# Reading a minibinder interface with a DUF3967 protein

The target was a DUF3967 domain-containing protein from Paenibacillus, possibly a single domain of it: MRTADQVKRKLNELVSQKKSLKIKLDQAEADIEHGPLKQQIIRLDEQILLLEWIINEPTGSYHV

The starting design was a minibinder of 94 residues: MNKEEIKERFLELIFQIVEAMDRIDDLMTRMAKKGKEGSYKKLAPYYNILLQFALRVPQFREREGSEEELEELAEELEDLLEETAEVIEEEEEE

Predicted structure:
Amino acid sequence: MRTADQVKRKLNELVSQKKSLKIKLDQAEADIEHGPLKQQIIRLDEQILLLEWIINEPTGSYHV
Amino acid sequence: MNKEEIKERFLELIFQIVEAMDRIDDLMTRMAKKGKEGSYKKLAPYYNILLQFALRVPQFREREGSEEELEELAEELEDLLEETAEVIEEEEEE
């Protein structure tokens, strides 16, 4: 299965990127740096959520 | 289409949307670092439109929408992705 594998790989990449951004946010000393980093993390979470939703099969069967 | 083909189609749609969002997000971040506020403001609406479009896909799958509705979503997405690609190319040249 190729498309599902691609989605899983993309999901893993985005999760790794999010971890890196959270470290940058924790290390930011000035409040002015926090806004852009927080927005980038929010957008990344949206992308991660979409991929997580589509990987999980809908209810209505025993999750085939 | 059978149910397996429909599931694969949903996976393809979401993958295409997220790839476009990822490209736009990366470009928006670079434009912000370069102080190119104009480019950032041109890109942000496309990111938001893609996000709103993408939120329809999981809801459609949950309701088991008709095959016709799925193809209509796919056609709308193709037009959106083409327009998005044009905007990305224009802004990347800066």

The site was mostly helical. Two binder helices covered a hydrophobic patch formed by target V7, L50, L51, W53 and I54, bordered by the polar K10, Q40, R43, E46 and Q47. Nothing was measured in a laboratory: all structures were predicted, and each effect was judged by computation. Each variant was made from the best design so far, called the parent sequence.

## 1. I to K at position 49

Binder I49, in helix 2, had no stable contact with the target. Relative to the parent sequence, replacing it with K made a better predicted binder, and K49 was carried forward. The lysine made no lasting contact either, so the contacts did not explain the gain.

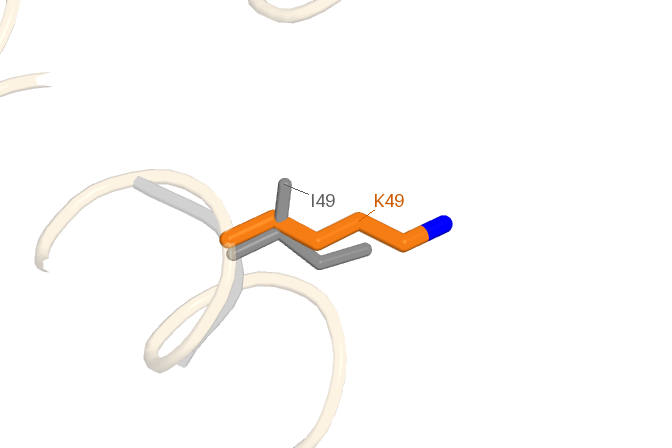
I to K at position 49 is shown with the old side chain gray and the new one orange; target residues, otherwise blue, are too distant to appear. In every panel, a dashed line is a polar contact in that particular model; the description keeps to bonds found in a majority of the models.

## 2. K to R at position 7 and P to V at position 58

Binder K7, in helix 1, formed a salt bridge with target E57, while binder P58, in helix 2, lay against target W53. Together, the replacements seemed favorable to predicted binding, and both were kept.

R7 hydrogen-bonded to the backbone of target I54, I55 and E57 and touched T59. V58 stayed against W53, and binder I14 gained contact with target L50 and W53. Arginine can reach several backbone carbonyls, and removing proline may steady a helix, but neither replacement was tested alone.

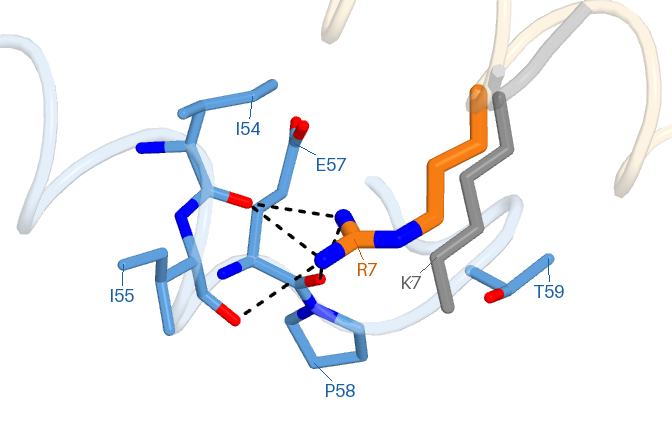
K to R at position 7 is shown with target I54, I55, E57 and T59.

## 3. M to Y at position 21

Binder M21, in helix 1, rested on target Q47 and L50. Next to the parent sequence, the tyrosine variant was predicted to bind far worse and was dropped. It could not be placed reliably on the target, so its contacts were unknown. Perhaps a rigid ring did not fit where flexible methionine had.

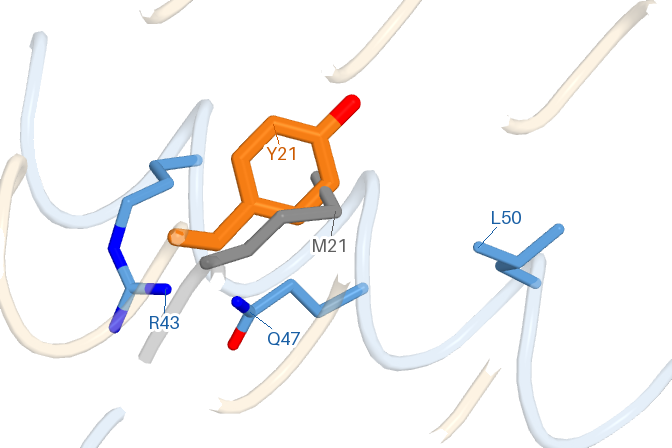
M to Y at position 21 is shown with target R43, Q47 and L50.

## 4. E to K at position 64

Binder E64 sat in a loop without persistent target contacts. Replacing it with K made a roughly equivalent predicted binder, and the parent sequence stood. K64 also found no steady partner, probably explaining why charge reversal mattered little.

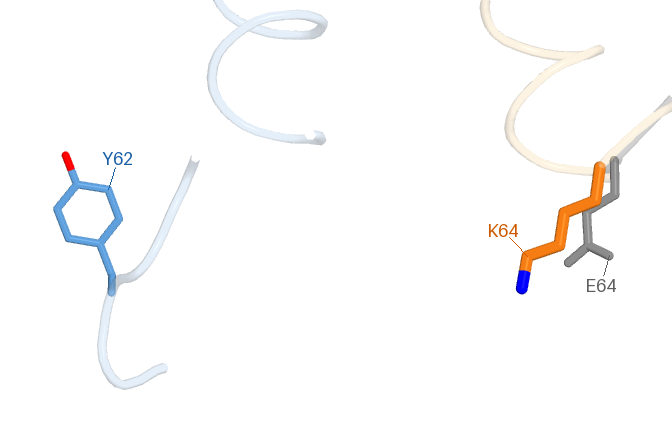
E to K at position 64 is shown with target Y62.

## 5. E to H at position 8

Binder E8, in helix 1, hydrogen-bonded to target T3. Histidine seemed inconsequential for predicted binding and was not adopted. H8 only grazed target M1, suggesting that the bond to T3 was dispensable.

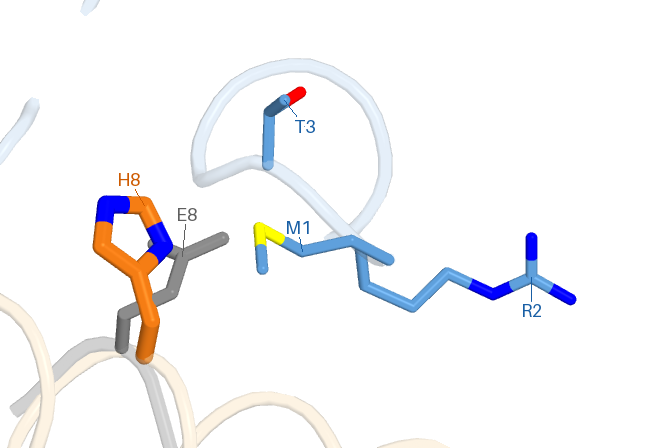
E to H at position 8 is shown with target M1, R2 and T3.

## 6. Y to A at position 47 and E to L at position 62

In helix 2, binder Y47 lay against target R43 and hydrogen-bonded to its backbone and to E46 and Q47; binder E62 brushed target W53. The variant was predicted to bind far worse than the parent sequence and was discarded.

A47 still touched R43 but made none of those bonds, while L62 settled against W53. Losing tyrosine's reach and hydroxyl was the likelier cause, although the replacements were not separated.

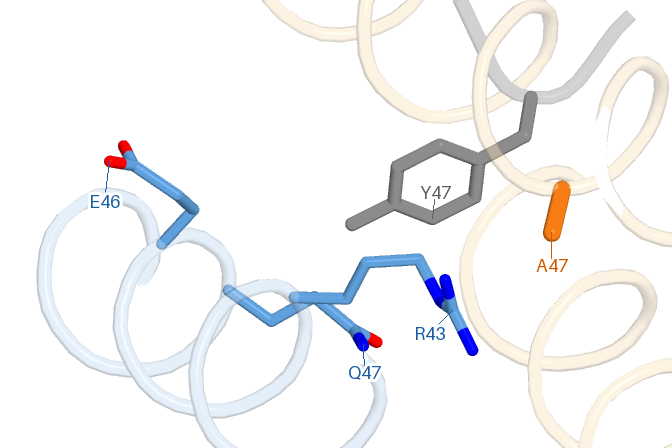
Y to A at position 47 is shown with target R43, E46 and Q47.

## 7. D to N at position 25

Binder D25, in helix 1, formed a salt bridge with target R43 and a hydrogen bond with Q47. Asparagine made a better predicted binder and joined the parent sequence.

N25 hydrogen-bonded to R43 and the backbone of target Q40, and binder A32 and K33 came against target P36. Unlike a carboxylate, an amide can donate a hydrogen bond to a backbone carbonyl, which may have outweighed the lost salt bridge.

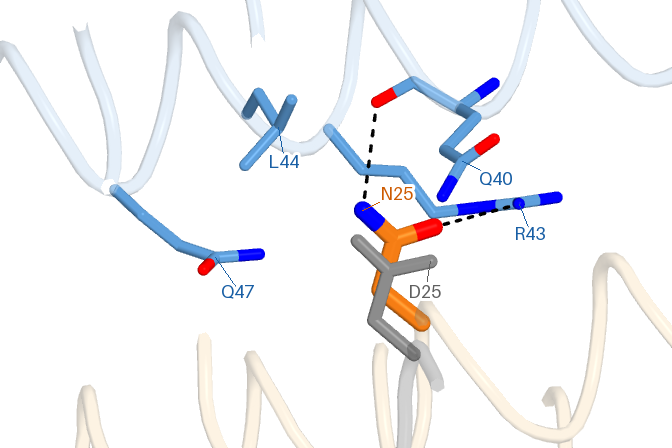
D to N at position 25 is shown with target Q40, R43, L44 and Q47.

## 8. L to K at position 11 and D to V at position 22

In helix 1, binder L11 nestled among target T3, A4, V7 and I54, and binder D22 formed a salt bridge with target K10. The pair of replacements seemed strongly unfavorable to predicted binding and was rejected.

K11 touched target I54 and E57, V22 touched target L14 and Q47, and binder R7 lost its bonds to the target backbone. Disturbed hydrophobic packing, the missing salt bridge or both could have been responsible.

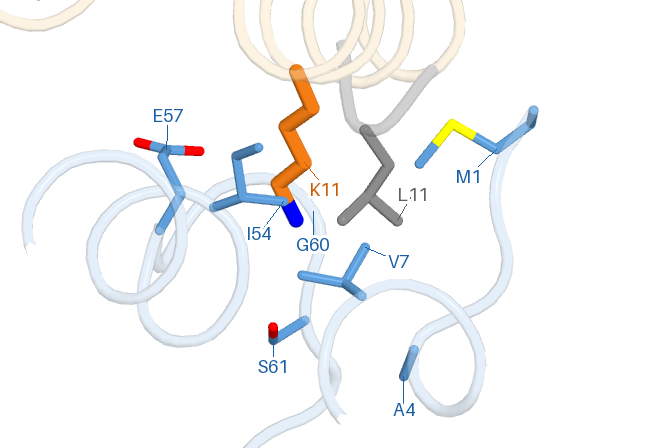
L to K at position 11 is shown with target A4, V7, I54 and E57.

## 9. L to K at position 11 and M to I at position 28

Binder L11 contacted target T3, A4, V7 and I54, while M28, further along helix 1, leaned on target R43. Next to the parent sequence, this variant was expected to bind worse and was set aside.

K11 again shifted toward target E57, binder R7 lost its backbone bonds, and I28 scarcely reached R43. The repeated rearrangement pointed to the lysine without isolating it.

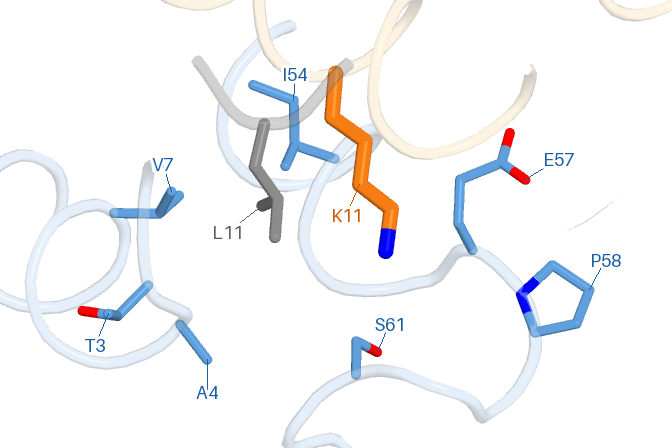
L to K at position 11 is shown with target T3, A4, V7, I54 and E57.

## 10. D to V at position 22 and R to M at position 61

Binder D22 paired with target K10, and binder R61, in helix 2, rested on target W53. The replacements made a poorer predicted binder and were not kept.

M61 touched target W53 and I54, and V22 touched target L14. K10 lost its salt bridges to both binder D22 and E19, a plausible cost, though M61 may have contributed.

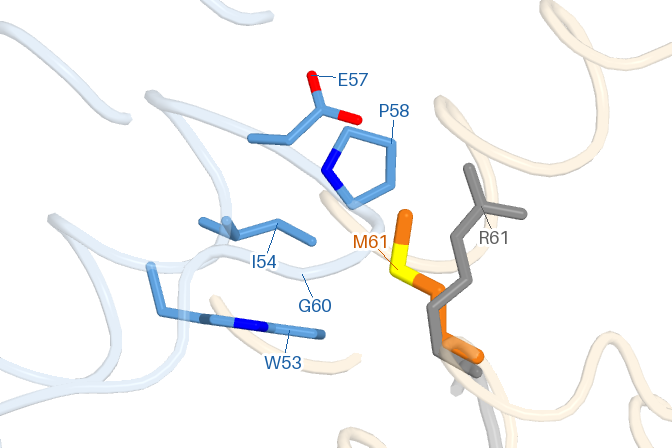
R to M at position 61 is shown with target W53, I54 and E57.

## 11. E to S at position 12

Binder E12, in helix 1, lay against target T3. Serine seemed to make little difference to predicted binding, so E12 stayed. The shorter S12 only skimmed T3, suggesting that this contact contributed little.

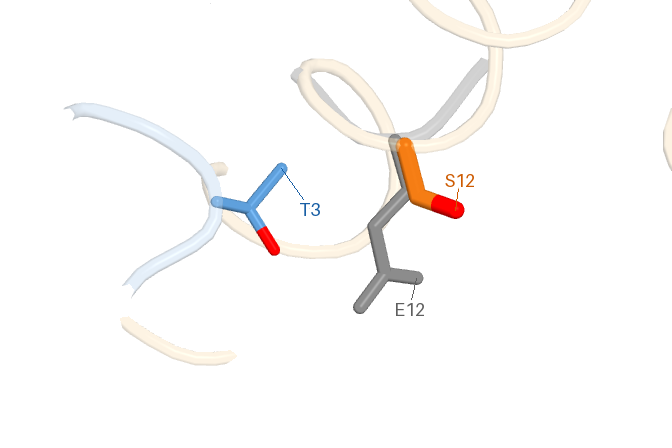
E to S at position 12 is shown with target T3.

## 12. L to K at position 11

Binder L11, seated among target T3, A4, V7 and I54, was now replaced alone. The variant was predicted to bind far worse than the parent sequence and was dropped.

K11 touched only target I54 and E57, and binder R7 again lost its backbone bonds. Lysine alone was thus enough to do the damage, probably because its charge was poorly suited to this largely nonpolar spot.

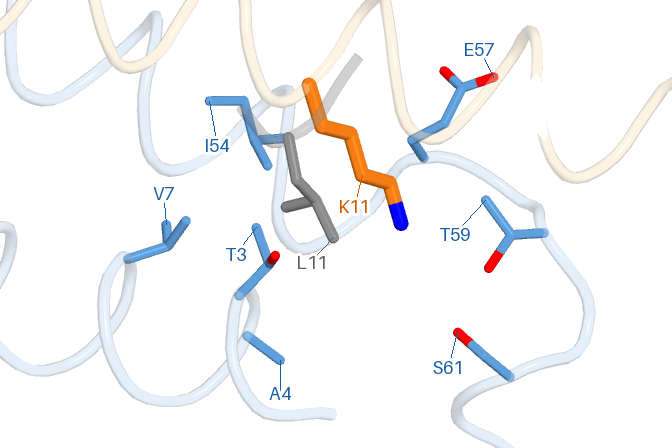
L to K at position 11 is shown with target T3, A4, V7, I54 and E57.

## 13. M to E at position 28

Binder M28 lay alongside target R43. Glutamate seemed unfavorable to predicted binding and was not retained.

E28 formed a salt bridge with R43, but binder N25 and T29 lost their hold on target Q40. The new charge pair apparently did not repay the neighboring losses.

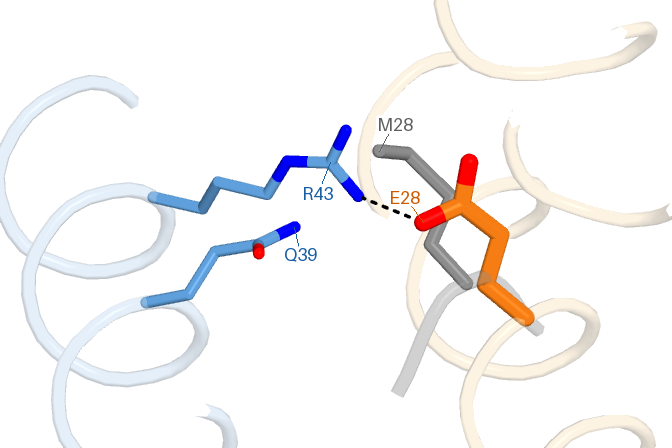
M to E at position 28 is shown with target Q39 and R43.

## 14. I to L at position 14 and F to L at position 53

Binder I14, in helix 1, pressed against target L50, W53 and I54; binder F53, in helix 2, had no consistent target contact. The replacements made a far poorer predicted binder and were discarded.

L14 lost target L50, L53 remained without a partner, and binder R7 lost its backbone bonds. Altered branching at position 14 may have spoiled the fit, or removing the ring at 53 may have disturbed the binder itself.

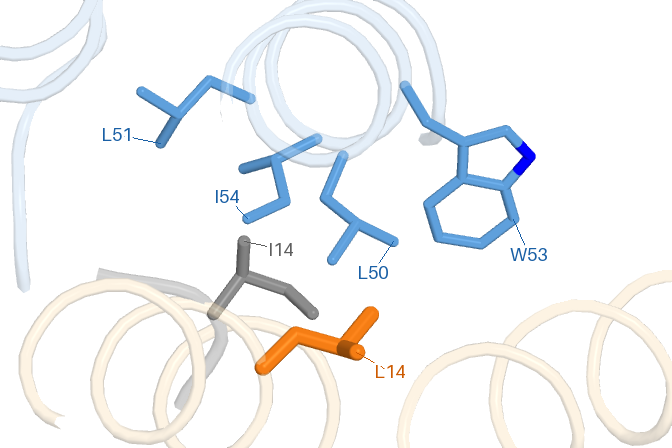
I to L at position 14 is shown with target L50, L51, W53 and I54.

## 15. I to K at position 14

Binder I14, with its contacts to target L50, W53 and I54, was next replaced alone. The lysine variant was predicted to bind far worse than the parent sequence and was rejected.

K14 kept I54 and formed a salt bridge with target E57, but left L50 and W53, and binder R7's backbone bonds disappeared. As with leucine, incomplete coverage of the hydrophobic patch was a plausible cause.

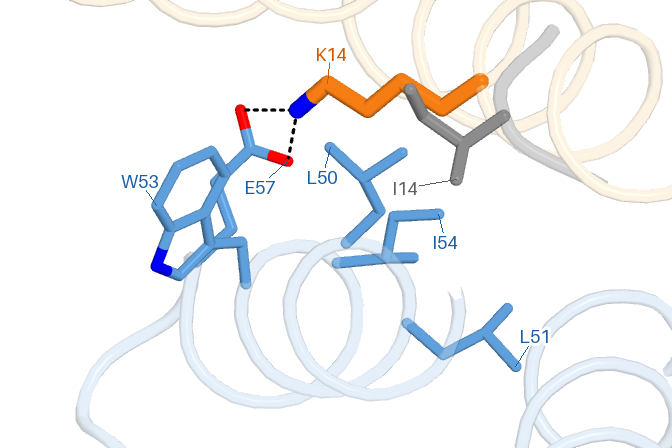
I to K at position 14 is shown with target L50, W53, I54 and E57.

## 16. V to F at position 58

Binder V58 rested on target W53. Phenylalanine seemed inconsequential for predicted binding, so valine remained. F58 reached target L50, W53 and I54, but binder I14 and R61 lost contact with W53, so gains and losses may have cancelled.

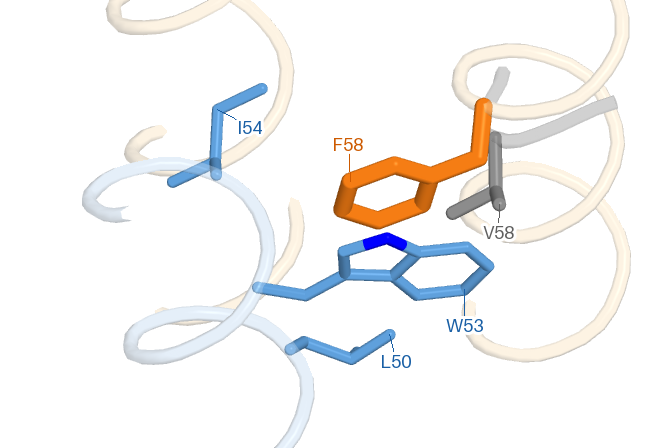
V to F at position 58 is shown with target L50, W53 and I54.

## What this target wants from a binder

The best design, predicted to bind far better than the start, carried R7, N25, K49 and V58: MNKEEIRERFLELIFQIVEAMDRINDLMTRMAKKGKEGSYKKLAPYYNKLLQFALRVVQFREREGSEEELEELAEELEDLLEETAEVIEEEEEE

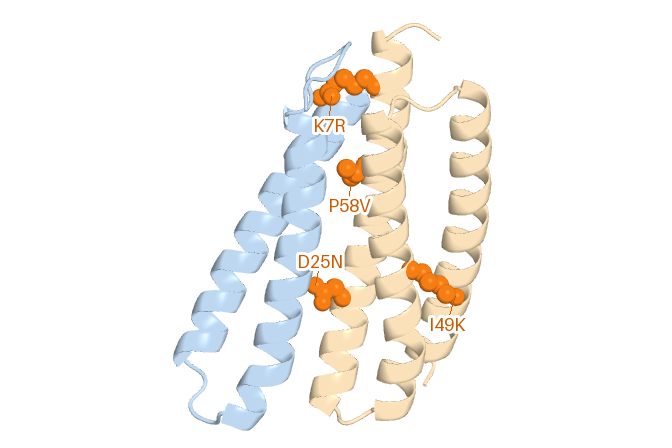
The final complex is shown with the target pale blue, the binder pale orange and side chains that differ from the start as orange spheres.

The predictions favored a hydrophobic center, with binder L11 against target A4, V7 and I54, binder I14 against target L50, W53 and I54, and flexible binder M21 against target Q47 and L50. Binder F15 and V18 extended this surface but were never varied. Position 58 accepted valine or phenylalanine beside target W53.

Around that center, they favored hydrogen bonds, most clearly from a neutral amide at binder position 25 to target Q40 and R43. Paired replacements also supported binder R7 at the backbone of target I54, I55 and E57, binder Y47 at target R43, E46 and Q47, and an acidic binder residue at 22 facing target K10. Binder K49 helped for no evident reason, while the replacements at 8, 12 and 64 mattered little.

The predictions argued against lysine at binder positions 11 and 14, tyrosine at 21 and glutamate at 28. They did not favor a new salt bridge that came at the cost of existing packing and backbone hydrogen bonds.